# Fitting antibody loops to a SusG-like domain

A surface that mixes aromatic and aliphatic side chains with acidic loops poses a double problem. A binder must cover the nonpolar groups closely while leaving the charged ones either a partner or access to water. Here that surface belonged to the alpha-amylase SusG-like C-terminal domain-containing protein of Alkalibacterium sp. 20, and the binder was an antibody Fv. All structures and binding changes described here were computed, not measured.

The target sequence, possibly a single domain of the protein: MRKEHDILVKGSFKLTLPDDPQIFAYERELDNEKWTVIANLSDTEQARSIHNTAVQALISNYDKKEYDLADLKLKPYEAFVFRNE

The starting design: VH: QVQLVQSGAEVKKPGASVKVSCKASGYTFGLYLVSWVRQAPGQGIEWMGWILFGHDKTNYAQKVQGRVTMTTDRSTSTAYMDLRSLRSDDTAVYYCARLLILQFMKKHHDPFAEVWGQGTTVTVSS VL: DVVMTQSPLSLPVTLGQPASISCRSSQSLLATDGNNVLNWFQQRPGQSPRRLIYKASDRLSGVPDRFSGSGSGTDFTLKISRVEAEDVGFYYCMQSLQLPKTFGGGTKVEIK

The predicted pose of the binder on its target:
């Protein structure tokens, strides 16, 4: 079982966009490592400005390598995982 | 292939409640929505809402708002739909459908390919 | 709520001939990204629904190419280029631009 799976199962959990009706976002933290999951839960494209940075996707259901959190555009049900610094 | 197995048929009196279960066979590690729809005899399909599995995030159709509660149990991979204050026009076949948004062990998948339960007949009669 | 109206309600078709089902929405289904948020579902007798088409015209994997969707805004069409025996059942359009998601009343396709 890889370390990355452990953080998604065992890591501490924190919602980061709790009031957003269409975007679900949360962080997991384990052993001083933090990962963020972001998902569009709608049938429509969603746009958000979350942080002034770009991130590399560890996992993406649209097979996308990089996401710009300053100008985040997510296709229907698009979701990804990235490692926080 | 994951299969969704729903609980058996129910016969209820008006004013009662029903709780339908929807169990996923096999293990799925990821994010997925469980949607509930119903189909009255000889009628079309009515969307009731969805729940994000393993989280408290839900969206209910206004028509059933206040009478429906959707929940999940991560340990048994089961979603539940509880409909209260039953009326005769709640008689229907109830379906669950699971849309896998993100599978944590894989890079990508088709985000529109849902899997359906076999349906649960609920009859509300005096 | 967005009202979805289908026609015809019943569509008897000769095997191997085309079938065409119309769906009209009470409001435009064109989203700001240029996509029409319109779906088509098939329900064979005694079975659960199955999605065939999303975004008005995009087929899911495993759906035969004899099924095609078209239309924009408020008027949409599902076509079956050559009806086969396994195509018997009900067909529903569904809008998912706005919540609640709403279905058309269905079209029964049967072989005459």
């Amino acid at each position: 079982m890889r370390k990355e799976h452990d953080i998604l199962v065992k890591g501490s959990f924190k919602l980061t966009l709790p009031d957003d009706p269409q975007i679900f976002a949360y962080e997991r933290e384990l052993d001083n490592e933090k990962w963020t999951v972001i998902a569009n839960l709608s049938d429509t494209e969603q746009a958000r400005s979350i942080h002034n940075t770009a991130v590399q996707a560890l996992i993406s259901n649209y097979d996308k390598k990089e996401y710009d959190l300053a100008d985040l555009k997510l296709k229907p049900y698009e979701a990804f995982v990235f490692r926080n610094e | 292939q994951v299969q969704l197995v729903q609980s058996g048929a129910e016969v209820k009196k008006p004013g009662a409640s029903v709780k339908v279960s929807c169990k996923a066979s096999g293990y799925t590690f990821g994010l997925y929505l469980v949607s509930w729809v119903r189909q009255a005899p000889g009628q079309g399909i009515e969307w009731m809402g969805w729940i994000l599995f393993g989280h408290d995030k839900t969206n209910y159709a206004q028509k059933v708002q206040g009478r429906v509660t959707m929940t999940t149990d991560r340990s048994t991979s089961t979603a539940y739909m509880d409909l209260r204050s039953l009326r005769s026009d709640d008689t229907a076949v109830y379906y669950c459908a699971r849309l896998l948004i993100l599978q944590f062990m894989k890079k990508h998948h088709d985000p529109f390919a849902e899997v359906w339960g076999q349906g649960t007949t609920v009859t509300v009669s005096s | 709520d967005v009202v979805m109206t289908q026609s015809p309600l019943s569509l008897p078709v000769t095997l191997g001939q085309p079938a065409s089902i119309s769906c009209r929405s009470s409001q435009s289904l064109l989203a700001t990204d240029g996509n029409n948020v319109l779906n088509w579902f098939q329900q064979r007798p005694g079975q659960s629904p199955r999605r065939l088409i999303y975004k008005a015209s995009d087929r899911l994997s495993g759906v035969p190419d004899r099924f095609s969707g078209s239309g924009s805004g408020t008027d949409f069409t599902l076509k079956i280029s050559r009806v086969e025996a396994e195509d018997v059942g009900f067909y529903y359009c569904m809008q998912s631009l706005q919540l609640p998601k709403t279905f058309g009343g269905g079209t029964k396709v049967e072989i005459k």

Numbering runs sequentially along each chain, without a standard antibody scheme. Antibody residues are labelled heavy or light, and all others belong to the target. Each variant was made from, and compared with, the best design so far, called the baseline.

## 1. Heavy H108S

Heavy H108S left predicted binding about the same. In CDR-H3, the histidine had rested against target Asn61 and Asp63, whereas serine only grazed them and Ser60. Those loop contacts apparently contributed little, and the edit was not kept.

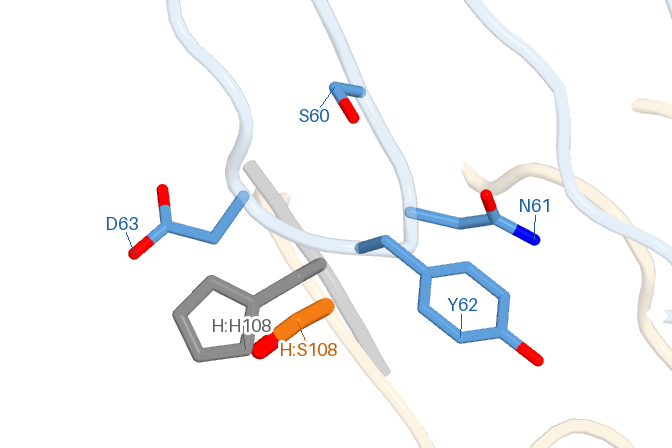
Heavy H108S beside target Ser60, Asn61, Tyr62 and Asp63, with the old side chain gray, the new one orange and the target residues blue. Throughout, dashed lines are the polar contacts of just the one model drawn; the text goes by what most predictions agree on, which may be fewer bonds.

## 2. Heavy L31F

The prediction for heavy L31F was a probably weaker binder. The CDR-H1 leucine had only skimmed target Tyr26, Val37 and Ala39, while phenylalanine pressed against Phe24, Tyr26 and Ala39. The rigid ring may have crowded these strands, so added contact need not mean a better fit. Leucine stayed.

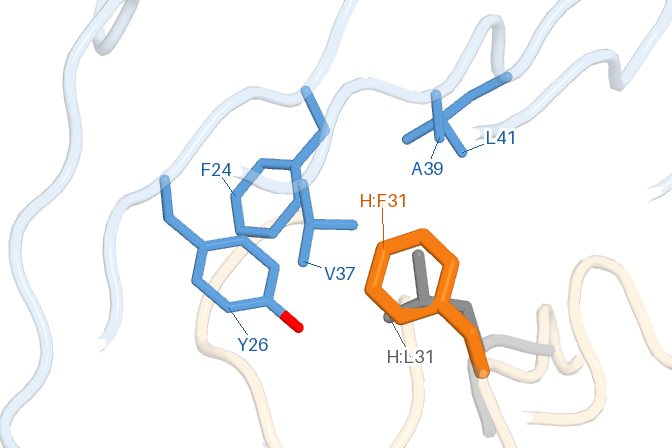
Heavy L31F with target Phe24, Tyr26, Val37, Ala39 and Leu41.

## 3. Heavy K57F

Introducing heavy K57F brought no real shift in modelled binding. Both side chains lay against target Phe24 and Leu41, but only lysine hydrogen-bonded to the backbone of Asp20. The ring's nonpolar surface may have offset the lost bond. The baseline kept its CDR-H2 lysine.

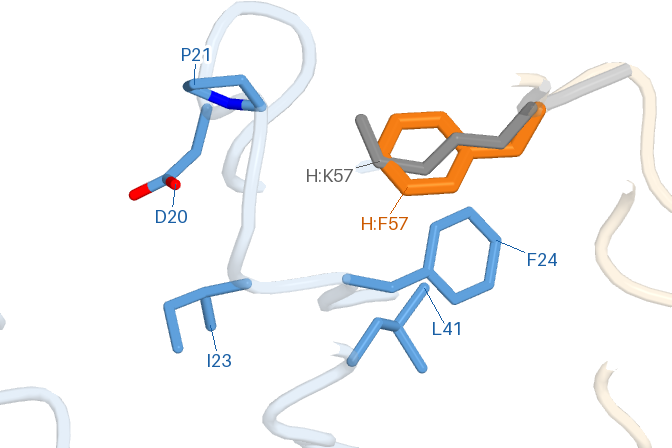
Heavy K57F with target Asp20, Pro21, Ile23, Phe24 and Leu41.

## 4. Heavy H55F

Heavy H55F was evaluated next, and the predicted effect on binding was favorable. The CDR-H2 histidine had met target Phe13 and Phe24, and phenylalanine kept both while also reaching Tyr26. A nonpolar ring plausibly suited this aromatic cluster because it sheds water more easily than imidazole does. The edit entered the baseline.

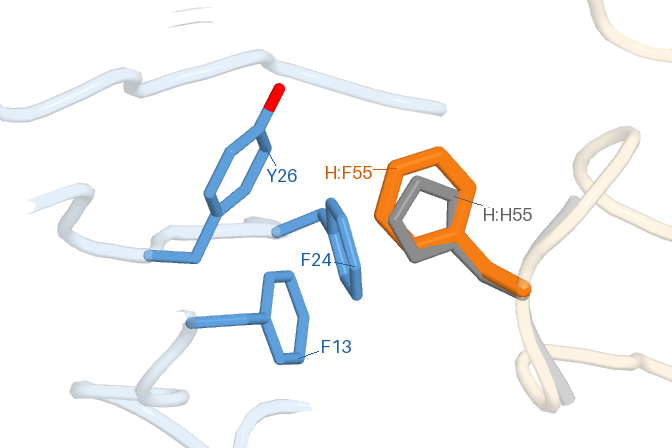
Heavy H55F with target Phe13, Phe24 and Tyr26.

## 5. Heavy L102V

The model estimated that heavy L102V did not appreciably change binding. The CDR-H3 leucine had touched target Ile59, Asn61 and Ala79, and the shorter valine gave up Ile59. A smaller aliphatic group seemed tolerable but offered no advantage, so leucine remained.

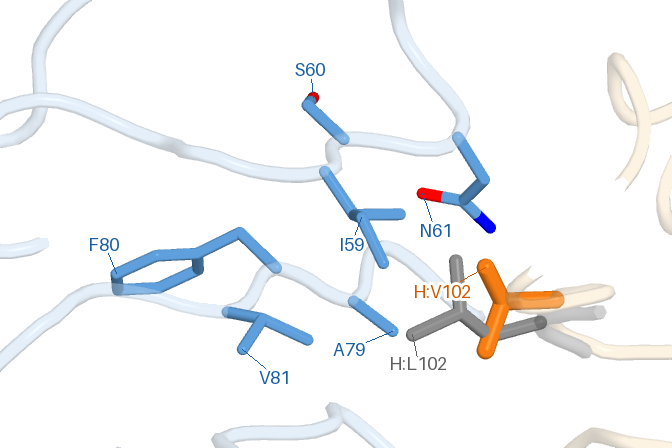
Heavy L102V with target residues including Ile59, Asn61 and Ala79.

## 6. Light S96N

Light S96N hurt predicted binding. The CDR-L3 serine had sat against target Asp43 and hydrogen-bonded to it. Asparagine preserved this and added a hydrogen bond to Tyr77, so the contacts did not explain the decline. The edit was dropped.

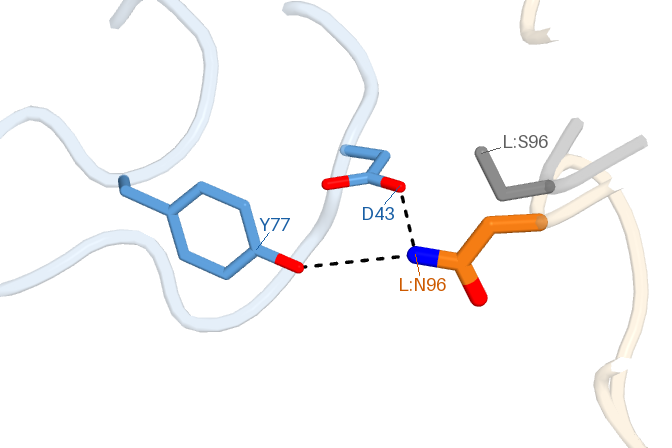
Light S96N with target Asp43 and Tyr77.

## 7. Heavy L102H

Heavy L102H was modelled as a probably poorer binder. Histidine retained leucine's contacts with target Ile59, Asn61 and Ala79 and formed a hydrogen bond to the Ala79 backbone. Nearby, heavy Phe104 lost target Ile59, and heavy His108 lost a hydrogen bond to target Asp63. The new bond may not have repaid the cost of accommodating a polar ring, and the baseline stood.

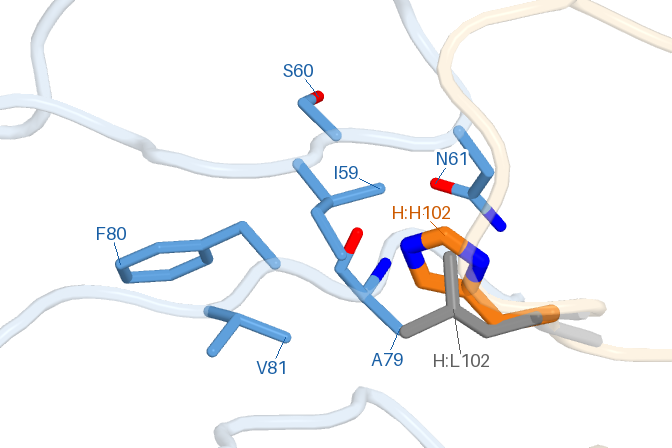
Heavy L102H with target Ile59, Ser60, Asn61, Ala79, Phe80 and Val81.

## 8. Heavy P111D

Putting in heavy P111D gave about the same computed binding. The CDR-H3 proline had leaned on target Tyr62, while aspartate found no lasting partner on the target. That contact therefore looked dispensable, although proline stayed in the baseline.

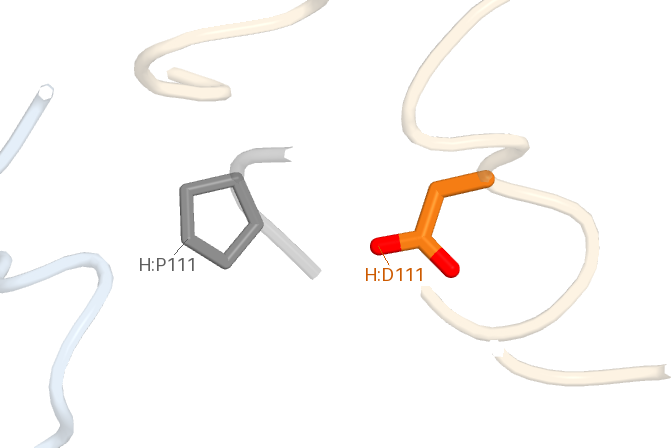
Heavy P111D, with the old binder laid onto the new pose and no target residue close enough to draw.

## 9. Heavy L102Y

When heavy L102Y was assessed, the binding prediction was strongly unfavorable. Tyrosine kept target Asn61 and Ala79, lost Ile59 and extended to Val37 and Val81. With valine tolerated and both rings penalized, this position appeared to suit a compact aliphatic side chain. Leucine was retained.

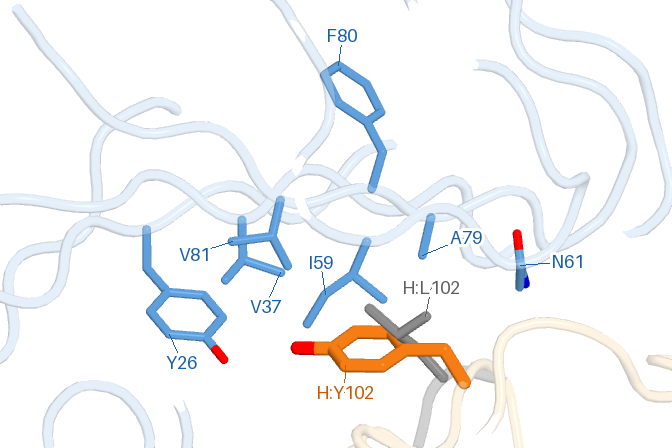
Heavy L102Y with target residues including Val37, Ile59, Asn61, Ala79 and Val81.

## 10. Heavy F55M

By the model's estimate, heavy F55M diminished binding. Methionine reached target Phe13, Phe24 and Tyr26 just as phenylalanine had, although heavy Phe104 lost target Val81. Since histidine had also fared less well, the cluster probably preferred a side chain both flat and nonpolar. Phenylalanine stayed.

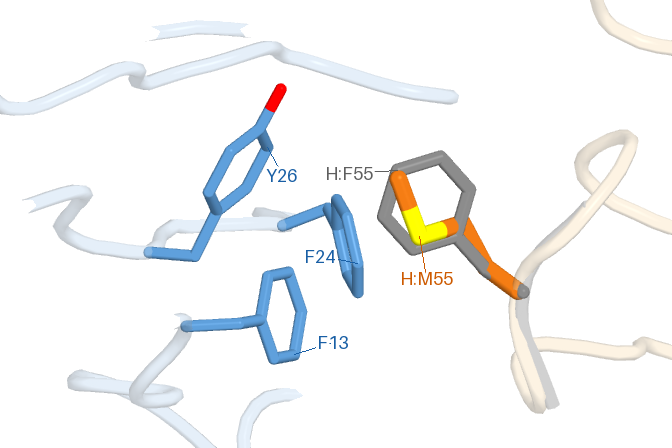
Heavy F55M with target Phe13, Phe24 and Tyr26.

## 11. Light D33E

Light D33E made little difference to predicted binding. The CDR-L1 aspartate had lain against target Glu45, bringing negative charges together. Glutamate added a hydrogen bond to that residue's backbone but left the like charges close. It was not adopted.

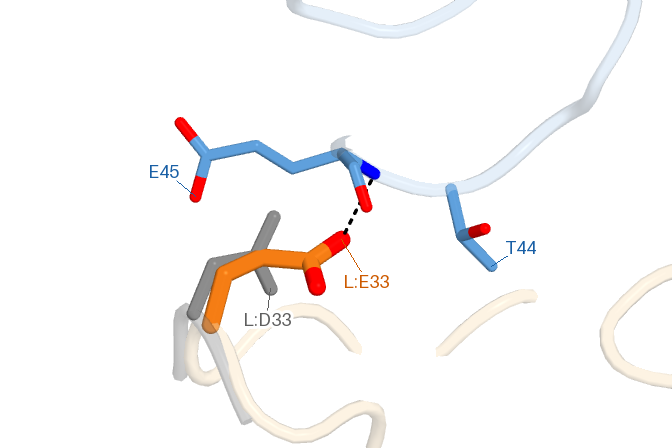
Light D33E with target Thr44 and Glu45.

## 12. Heavy Q103F

The computed verdict on heavy Q103F was a probably neutral change. Glutamine and phenylalanine alike only brushed target Ile59, so the ring apparently found little to cover from this CDR-H3 position. The baseline was unchanged.

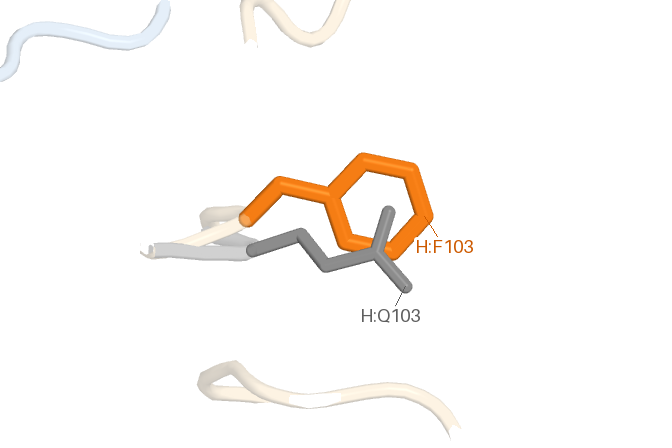
Heavy Q103F, with no target residue close enough to draw.

## 13. Light S96G

Introducing light S96G produced no clear shift in expected binding. Glycine gave up serine's hydrogen bond to target Asp43 and kept only a faint contact there. The bond may have been worth little, as is common when water can take over. Serine remained.

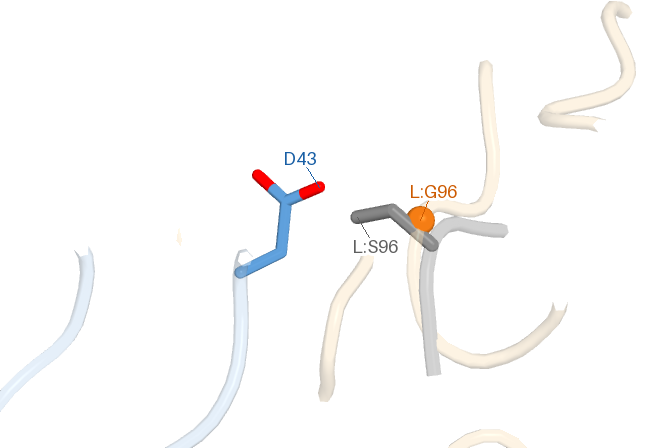
Light S96G with target Asp43.

## 14. Heavy Q103D

Heavy Q103D was evaluated for binding, and the prediction was favorable. Aspartate, like glutamine, scarcely reached target Ile59. Heavy Lys57 regained a contact with target Leu41 that had lapsed with heavy H55F, but this had also happened in neutral and poorer variants. The contacts thus left the gain unexplained, though an effect on loop shape or longer-range electrostatics was possible. The edit joined the baseline.

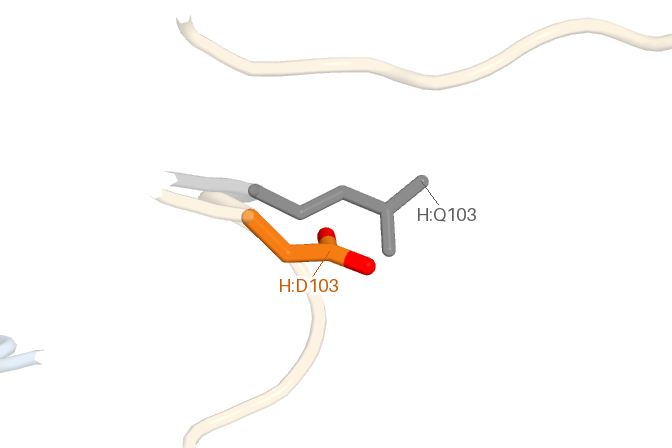
Heavy Q103D, with no target residue near enough to be shown.

## 15. Light S96R

The model estimated that light S96R left binding about level. Arginine replaced serine's hydrogen bond to target Asp43 with a salt bridge and also hydrogen-bonded to Tyr77. The cost of desolvating and ordering a long charged side chain may have cancelled these gains. The edit was not carried forward.

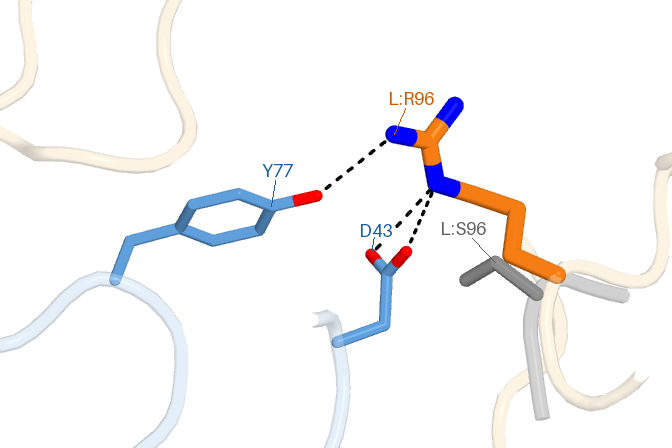
Light S96R with target Asp43 and Tyr77.

## 16. Heavy F104T

Heavy F104T weakened predicted binding. The CDR-H3 phenylalanine had spanned target Leu8, Ile59 and Val81, and threonine no longer reached Val81. Heavy Phe29 also lost target Leu8, and heavy Leu102 lost target Phe80. The large ring probably filled a nonpolar space between helix and strands while supporting its neighbors, and it was retained.

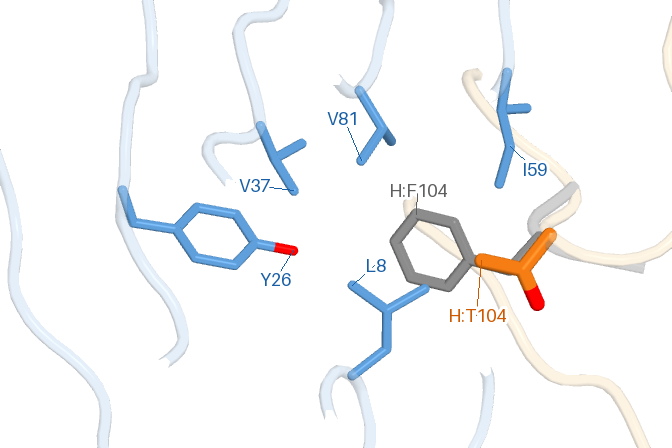
Heavy F104T with target Leu8, Tyr26, Val37, Ile59 and Val81.

## 17. Heavy H108P

Heavy H108P came out as probably neutral for modelled binding. In this baseline the histidine only grazed target Asp63, and proline made no persistent contact. As with serine earlier, little seemed to depend on this side chain. Histidine stayed.

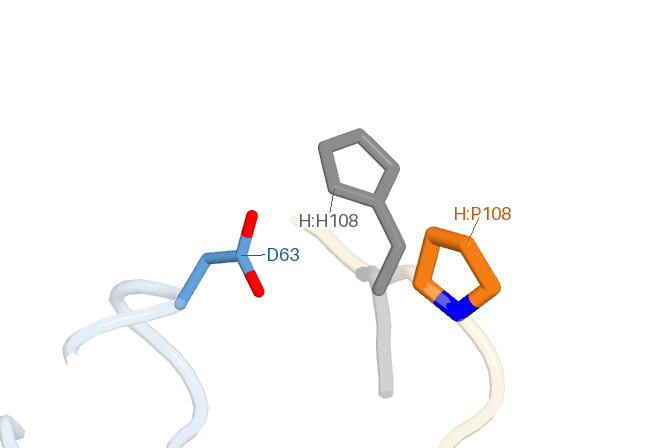
Heavy H108P with target Asp63.

## The resulting design

The best design carried heavy H55F and heavy Q103D. It was predicted to bind far better than the starting design, and its interface was modelled with confidence.

Its sequence: VH: QVQLVQSGAEVKKPGASVKVSCKASGYTFGLYLVSWVRQAPGQGIEWMGWILFGFDKTNYAQKVQGRVTMTTDRSTSTAYMDLRSLRSDDTAVYYCARLLILDFMKKHHDPFAEVWGQGTTVTVSS VL: DVVMTQSPLSLPVTLGQPASISCRSSQSLLATDGNNVLNWFQQRPGQSPRRLIYKASDRLSGVPDRFSGSGSGTDFTLKISRVEAEDVGFYYCMQSLQLPKTFGGGTKVEIK

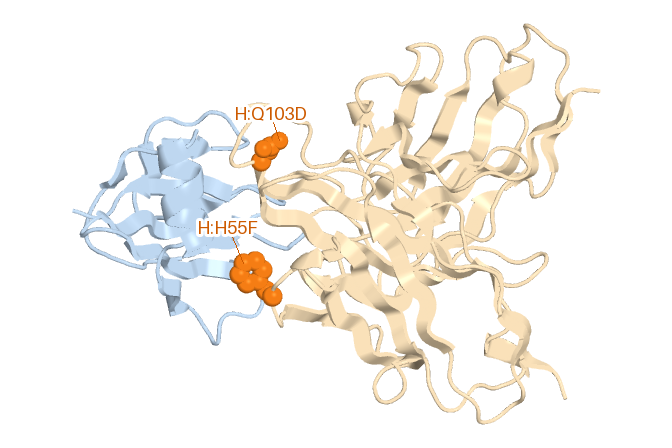
The whole final complex, with the target pale blue, the binder pale orange and the side chains changed by heavy H55F and heavy Q103D as orange spheres.

## What this target wants from a binder

The predictions favored a closely fitted nonpolar core supplied by the heavy chain. This meant phenylalanine at heavy 55 against target Phe13, Phe24 and Tyr26, leucine or valine at heavy 102 beside Asn61 and Ala79, and a large hydrophobic group such as phenylalanine at heavy 104 across Leu8, Ile59 and Val81. They also favored aspartate at heavy 103, for reasons the contacts did not reveal.

Around this core, heavy Phe29 covered target Leu8 and Val9, heavy Trp50 and heavy Leu52 met Leu41, and the heavy residues Leu99, Ile101 and Phe112 gathered at target Tyr77. Light Lys101 formed a salt bridge with target Asp43. None of these antibody positions was edited, so their individual worth remained untested.

The predictions argued against histidine or tyrosine at heavy 102, phenylalanine at heavy 31, methionine at heavy 55, threonine at heavy 104 and asparagine at light 96. Heavy 57, 108 and 111 and light 33 tolerated the edits tried without benefit. No edited side chain that added a hydrogen bond or salt bridge to the target improved predicted binding, so the computed results favored getting the size and shape of the nonpolar contacts to fit first.